Client: Which surface of the target does the binder cover?

Consultant: Mainly one helix and the strand and loop that follow it, in the N-terminal DNA binding domain of an iron dependent repressor from Bacillota. The structures and outcomes here are computed predictions, with no laboratory measurement behind them.

Client: The target is: MNIHESAEDYLEKILMLQEQKGSVRSIDIAVAMGFSKPSVSVAMKNLRENGYISMDPDGFIKLEQPGMEIAQRIYGRHRKLTAFLWR

The starting minibinder, 78 residues long, is: SEKEKRKAALIQAAKNLIMSFILLIEDILEYIQAIKESKDGSPKALKKVKIKRSNVHFAFLDFISNLKDYIKNYKKNQ

Backbone model:
């Protein structure tokens, strides 16, 4: 798993985009991360199969509990570091 | 230039379309294989069929989205 396509990076980005926009689809992730649409499609399939996300029939992404826990841990850590550095 | 940007976008849309078609075909083949493996009726095998069917659904949506993008970019380059 390369640095830009790690499952954890995708989960954090999904959470960040949901806070910003309220809803997220694969295209939002592709634009935000600068990845190709097929690459993001493969990543979303892997996250679905592993139970980290689900998607409604129209493709809107929902973080399942395991994915939310990972995303919140990473996102919370980044927010704490940012606040510390701005002191 | 704008013309070179439109041509580059068309080429990228074509690459996305081709790849999404390949991914759709792969998911269909996995779905067919899961159906064959589920003929004994085991609950685990039947659950796998549902997962593979869902993968086909989303791969199809991705393929259709990329097809629309390709058509749009093709028209812009005419």
């Amino acid at each position: 798993m390369n640095i830009h396509e790690s499952a954890e990076d995708y989960l954090e980005k999904i959470l960040m985009l949901q806070e910003q926009k309220g809803s997220v689809r694969s295209i939002d992730i592709a634009v935000a991360m600068g990845f190709s649409k097929p690459s993001v499609s493969v990543a979303m399939k892997n996250l679905r199969e592993n139970g980290y996300i689900s998607m409604d029939p129209d493709g809107f992404i929902k973080l399942e509990q395991p994915g939310m826990e990972i995303a919140q841990r990473i996102y919370g850590r980044h927010r704490k570091l940012t606040a510390f550095l701005w002191r | 230039s704008e013309k070179e940007k439109r041509k580059a976008a068309l080429i990228q849309a074509a690459k996305n379309l081709i790849m999404s078609f390949i991914l759709l075909i792969e998911d269909i083949l996995e779905y067919i294989q899961a159906i064959k493996e589920s003929k004994d009726g085991s609950p685990k095998a039947l659950k796998k069929v549902k997962i593979k069917r869902s993968n086909v659904h989303f791969a199809f949506l991705d393929f259709i989205s990329n097809l629309k993008d390709y058509i749009k970019n093709y028209k812009k380059n005419q």

How do they meet?

Consultant: The binder's first helix lies against target Pro38, Val42 and Lys45. Its second runs from target Glu49, Arg48 and the Pro57 loop past Ser41 to Lys37.

Client: What does D27N + S65K do?

Consultant: Predicted binding is sharply reduced, with no reliable pose. Binder Asp27 loses the charge that pairs with target Lys45, and a lysine replaces Ser65, which hydrogen-bonds to target Lys37. Lost attraction and added repulsion could both contribute.

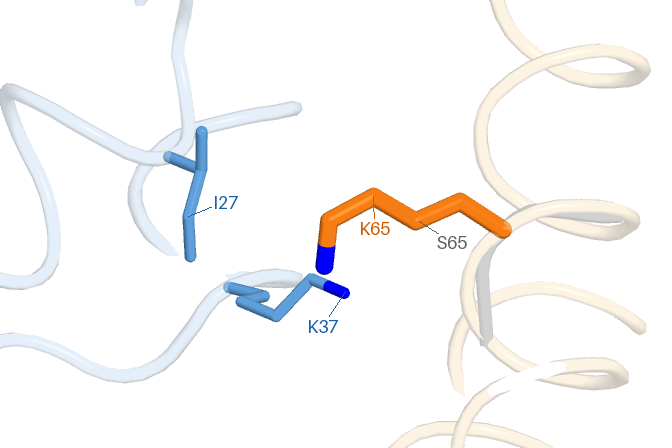
S65K laid onto the earlier pose near target Ile27 and Lys37, with the old side chain gray, the new one orange and target residues blue. Throughout, dashed lines are the polar contacts of just the one model drawn; some don't hold up in repeat predictions, and the text doesn't count them.

Client: And N55Y?

Consultant: It greatly reduces predicted binding. Binder Asn55, on the second helix, rests against target Lys45 and hydrogen-bonds to Arg48 and Glu49. With tyrosine the complex becomes uncertain, probably because the ring is too bulky for that polar niche.

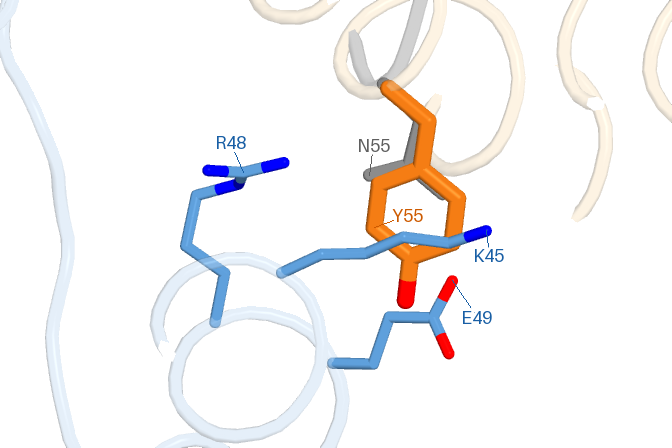
N55Y laid onto the earlier pose beside target Lys45, Arg48 and Glu49.

Client: How does L23W + D27E fare?

Consultant: Predicted binding is much reduced, and the binder's placement is unresolved. Its Leu23 fits against target Pro38 and Val42, where tryptophan may crowd. Glutamate keeps Asp27's charge but may overreach target Lys45. The effects cannot be separated.

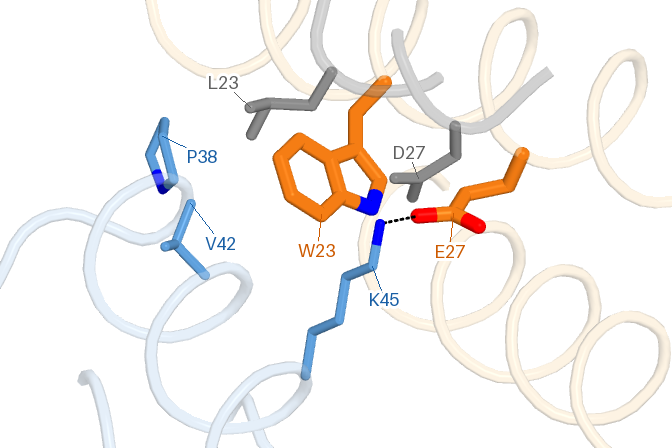
L23W + D27E with target Pro38, Val42 and Lys45.

Client: What about M19Q + D27E?

Consultant: This trial also leaves predicted binding far reduced, without a dependable pose. Binder Met19, which touches target Pro38, turns polar while the acid facing Lys45 lengthens. Sharing D27E with the previous trial makes that edit a suspect, though it is never alone in either.

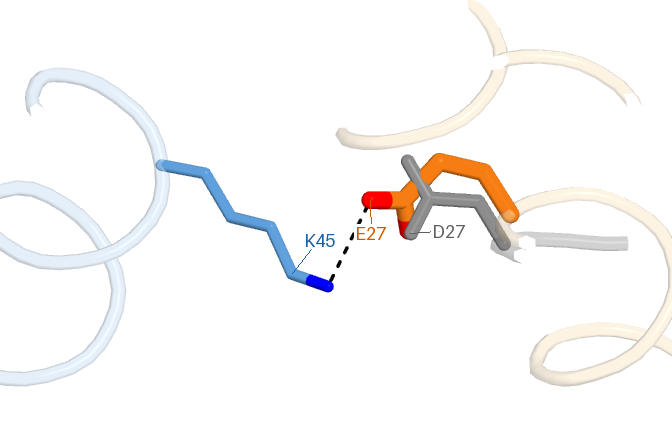
D27E beside target Lys45.

Client: What happens with H57Y?

Consultant: Predicted binding is improved, and this becomes the working design. Binder His57, on the second helix, hydrogen-bonds to the backbone of target Pro57. Tyrosine keeps that bond and also packs against the proline. Aromatic rings pair well with proline, which plausibly explains the gain.

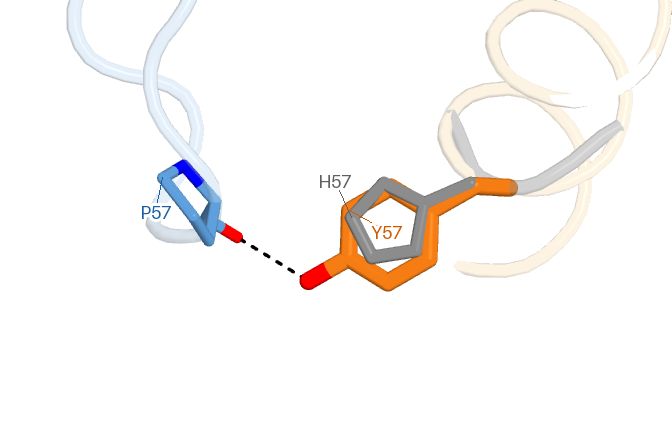
H57Y beside target Pro57.

Client: And D27G on that design?

Consultant: Predicted binding is heavily reduced. Binder Asp27 packs against target Lys45 and forms a salt bridge with it, whereas glycine makes no lasting contact. That loss is the likely cause, though glycine may also loosen the first helix.

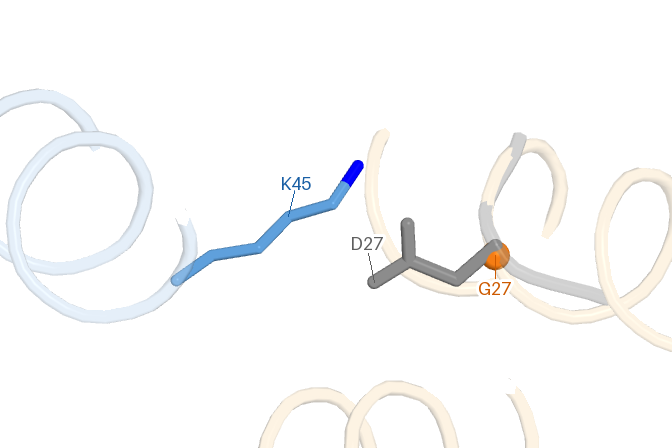
D27G beside target Lys45.

Client: How about N16E + K52H?

Consultant: The pair reduces predicted binding by a wide margin. Binder Glu16 still touches target Pro38, as Asn16 does, but His52 gives up Lys52's salt bridge to target Glu49. The missing bridge is the more visible explanation, although neither edit is isolated.

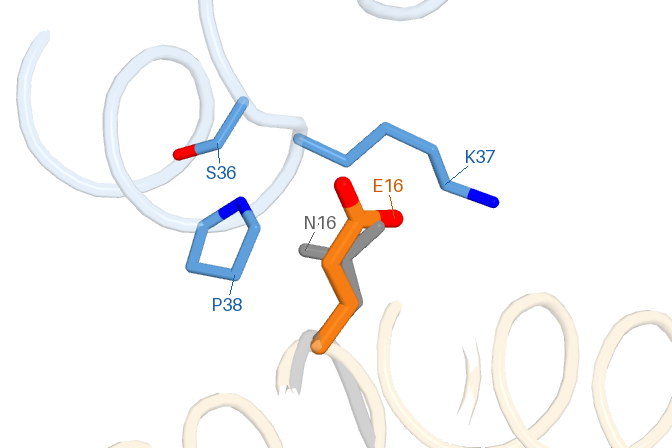
N16E with target Ser36, Lys37 and Pro38.

Client: What does Q12L do?

Consultant: Predicted binding is essentially unchanged, so the edit is not kept. Neither glutamine nor leucine at this first-helix position holds a steady target contact. Binder Asn16 slips from target Pro38 and Ser65 loses its bond to Lys37, at no evident cost.

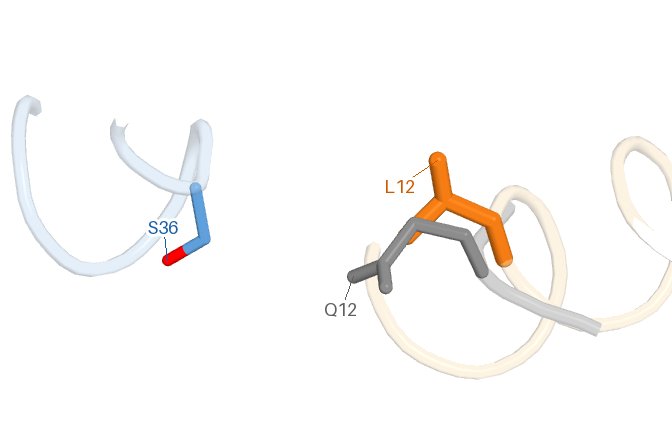
Q12L near target Ser36.

Client: And D62Q?

Consultant: Predicted binding is severely reduced, and no trustworthy pose emerges. Binder Asp62, on the second helix, hydrogen-bonds to target Ser41. Glutamine can hydrogen-bond too, but it is longer and neutral, so the site seems to need aspartate's reach, its charge or both.

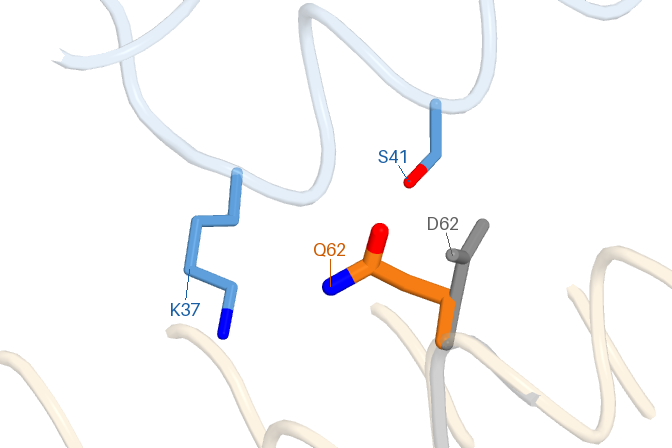
D62Q laid onto the earlier pose near target Lys37 and Ser41.

Client: What comes of L23V + D69E?

Consultant: Strongly reduced predicted binding, with the complex left uncertain. Valine may fall short of target Pro38 and Val42, which binder Leu23 covers, and it suits helices less well. Lengthening binder Asp69 may misalign its salt bridge to target Lys37. Either could be responsible.

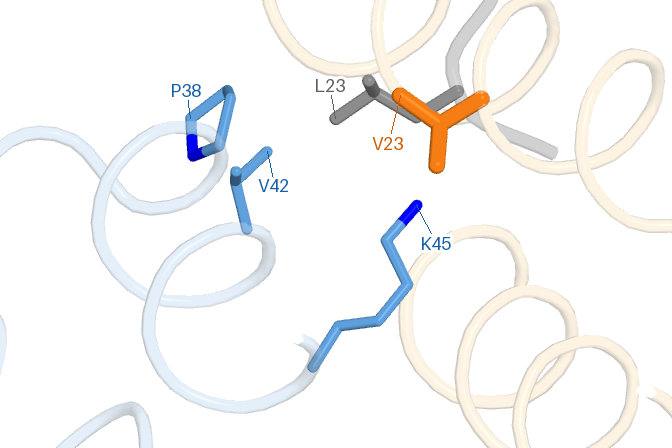
L23V with target Pro38, Val42 and Lys45.

Client: And F58Y + D69N?

Consultant: Predicted binding is again greatly reduced, and the binder finds no settled position. Its Phe58 lies against target Arg48, Met55 and Asp56, where tyrosine must accommodate an extra hydroxyl. Asn69 lacks the charge for a salt bridge with target Lys37. This trial cannot apportion the loss.

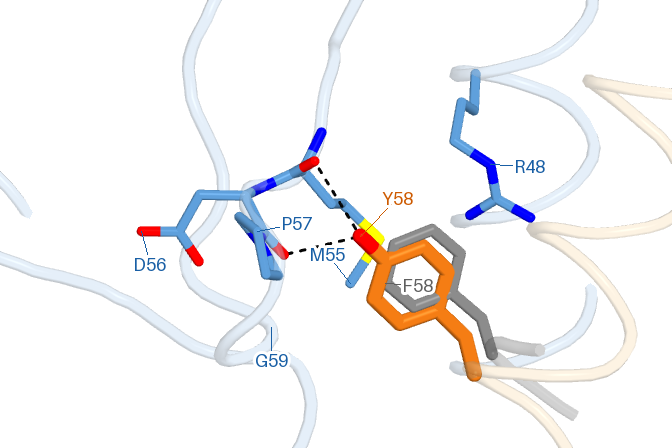
F58Y with target Arg48, Met55, Asp56, Pro57 and Gly59.

Client: How does Q12N + F58M turn out?

Consultant: Predicted binding is reduced steeply, with no credible pose. Binder Gln12 has no steady target contact and tolerates leucine, so suspicion falls on replacing Phe58's flat ring with flexible methionine against target Arg48, Met55 and Asp56. Asparagine could still weaken the first helix.

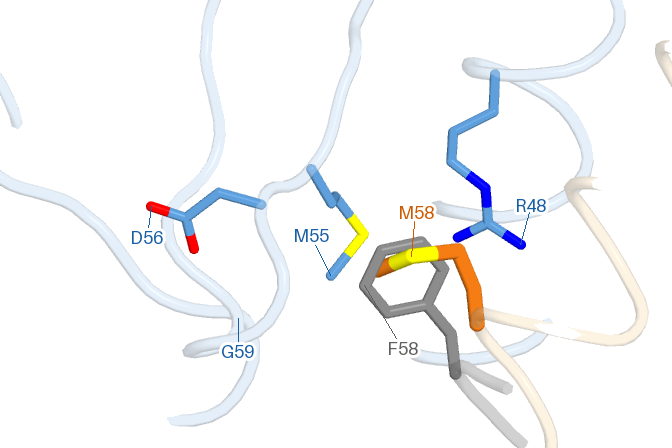
F58M with target Arg48, Met55, Asp56 and Gly59.

Client: What about D62N + N66E?

Consultant: They leave predicted binding much reduced and the pose in doubt. Binder Asp62, the partner of target Ser41, keeps its size but loses its charge. Asn66, which hydrogen-bonds to target Lys37, becomes a longer acid. That might seem attractive to a lysine, but moving the charge this way evidently does not preserve the modelled interface.

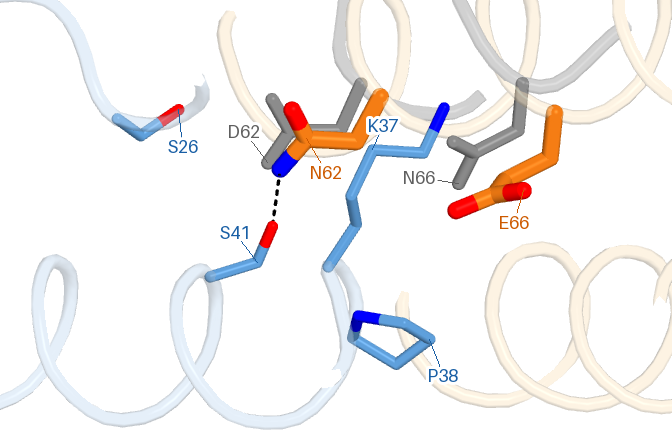
D62N + N66E with target Ser26, Lys37, Pro38 and Ser41.

Client: And M19Q + E30D?

Consultant: Predicted binding is improved, and both edits join the working design. Binder Gln19 packs on target Pro38 as methionine does. Glu30 bridges to target Lys45 but also sits near the like-charged Glu49, and the shorter Asp30 engages neither. Binder Ile51 now packs against target Glu49.

Relieved repulsion may outweigh the lost bridge, though neither edit can take sole credit. Tolerance of Gln19 here also points toward D27E as the problem in their earlier pairing.

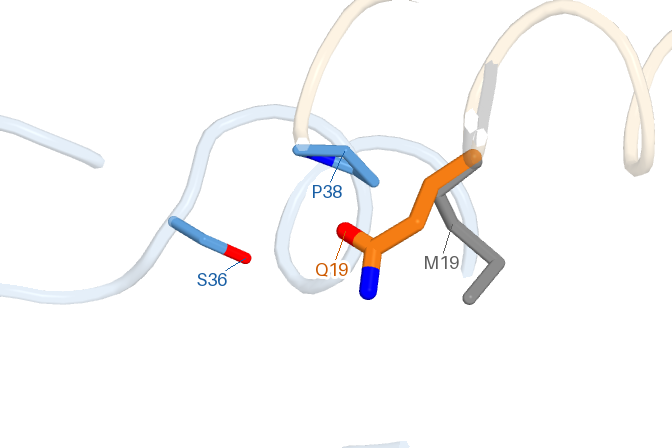
M19Q with target Ser36 and Pro38.

Client: What does N16D + N55D do?

Consultant: It improves predicted binding, and both edits are carried forward. Binder Asp16 keeps asparagine's contact with target Pro38. Asp55 trades hydrogen bonds to target Arg48 and Glu49 for a salt bridge with Arg48, while packing on Lys45 and Glu49.

Like charges do come close, binder Asp55 to target Glu49 and binder Lys52 to target Lys45. The new bridge may more than compensate, but Asp16 could contribute too.

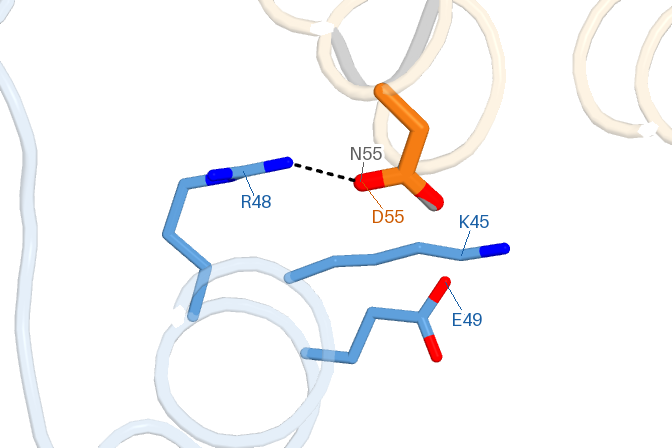
N55D with target Lys45, Arg48 and Glu49.

Client: And D55N + D62E?

Consultant: Predicted binding is drastically reduced, with no convincing pose. Binder position 55 gives up its salt bridge to target Arg48, yet earlier designs dock with asparagine there. That suggests the longer Glu62 fits poorly against target Ser41, consistent with the glutamine result.

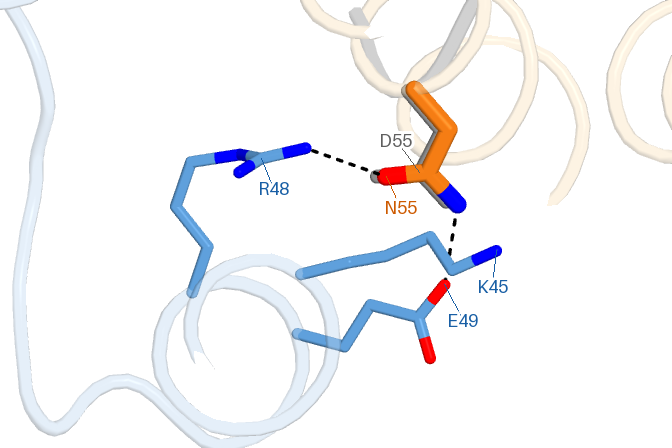
D55N with target Lys45, Arg48 and Glu49.

Client: How does Y57H + F58Y fare?

Consultant: Predicted binding is reduced, so the working design stands. Binder His57 retains the backbone bond to target Pro57 but loses the packing. Tyr58 lies against target Arg48, Met55 and Gly59 and hydrogen-bonds to the backbones of Met55 and Asp56, while binder Leu61 gains contact with target Asp58.

Undoing H57Y could explain the decline, so Tyr58's own effect is unclear. Its ability to dock here does cast suspicion on D69N in their earlier pairing.

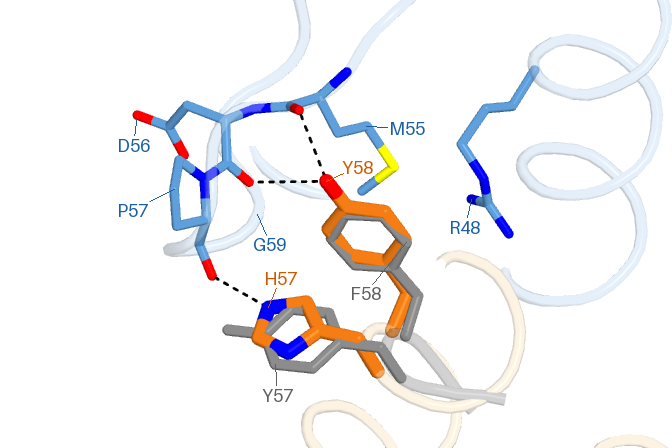
Y57H + F58Y with target Arg48, Met55, Asp56, Pro57 and Gly59.

Client: Which design is best overall?

Consultant: The one carrying N16D + M19Q + E30D + N55D + H57Y. Its predicted binding is greatly improved over the start, and its modelled interface is confident.

Its sequence is: SEKEKRKAALIQAAKDLIQSFILLIEDILDYIQAIKESKDGSPKALKKVKIKRSDVYFAFLDFISNLKDYIKNYKKNQ

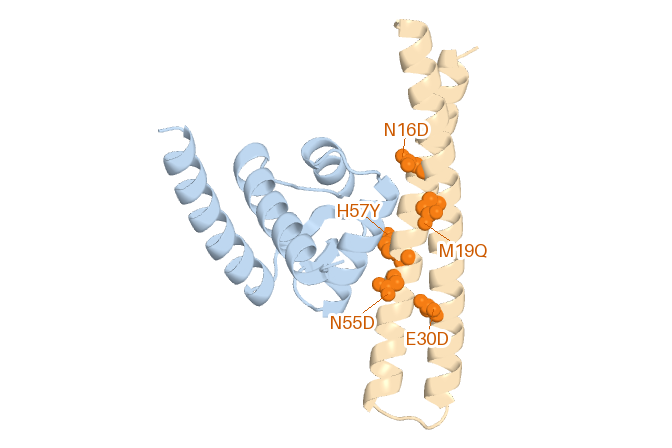
The final complex, with the target pale blue, the binder pale orange and side chains that differ from the start as orange spheres.

Client: What does this target want from a binder?

Consultant: The predictions favor short acids at binder positions 27, 55, 62 and 69, facing target Lys45, Arg48, Ser41 and Lys37 respectively. The clearest evidence is at 27 and 62, where single edits cause large losses. They also favor tyrosine at binder position 57 against target Pro57.

Paired edits give more tentative support to keeping binder Leu23 on target Pro38 and Val42, an aromatic ring such as Phe58 against Arg48 and Met55, Lys52 opposite Glu49, and Asn66 beside Lys37. Binder positions 16 and 19 can be polar while touching target Pro38, and position 30 seems better short, clear of Glu49.

The predictions argue against a bulky ring at binder position 55, against lengthening or neutralizing the aspartates at 27, 62 and 69, and possibly against a positive charge facing target Lys37. Keeping the charge appears insufficient here unless the side chain also has a suitable reach.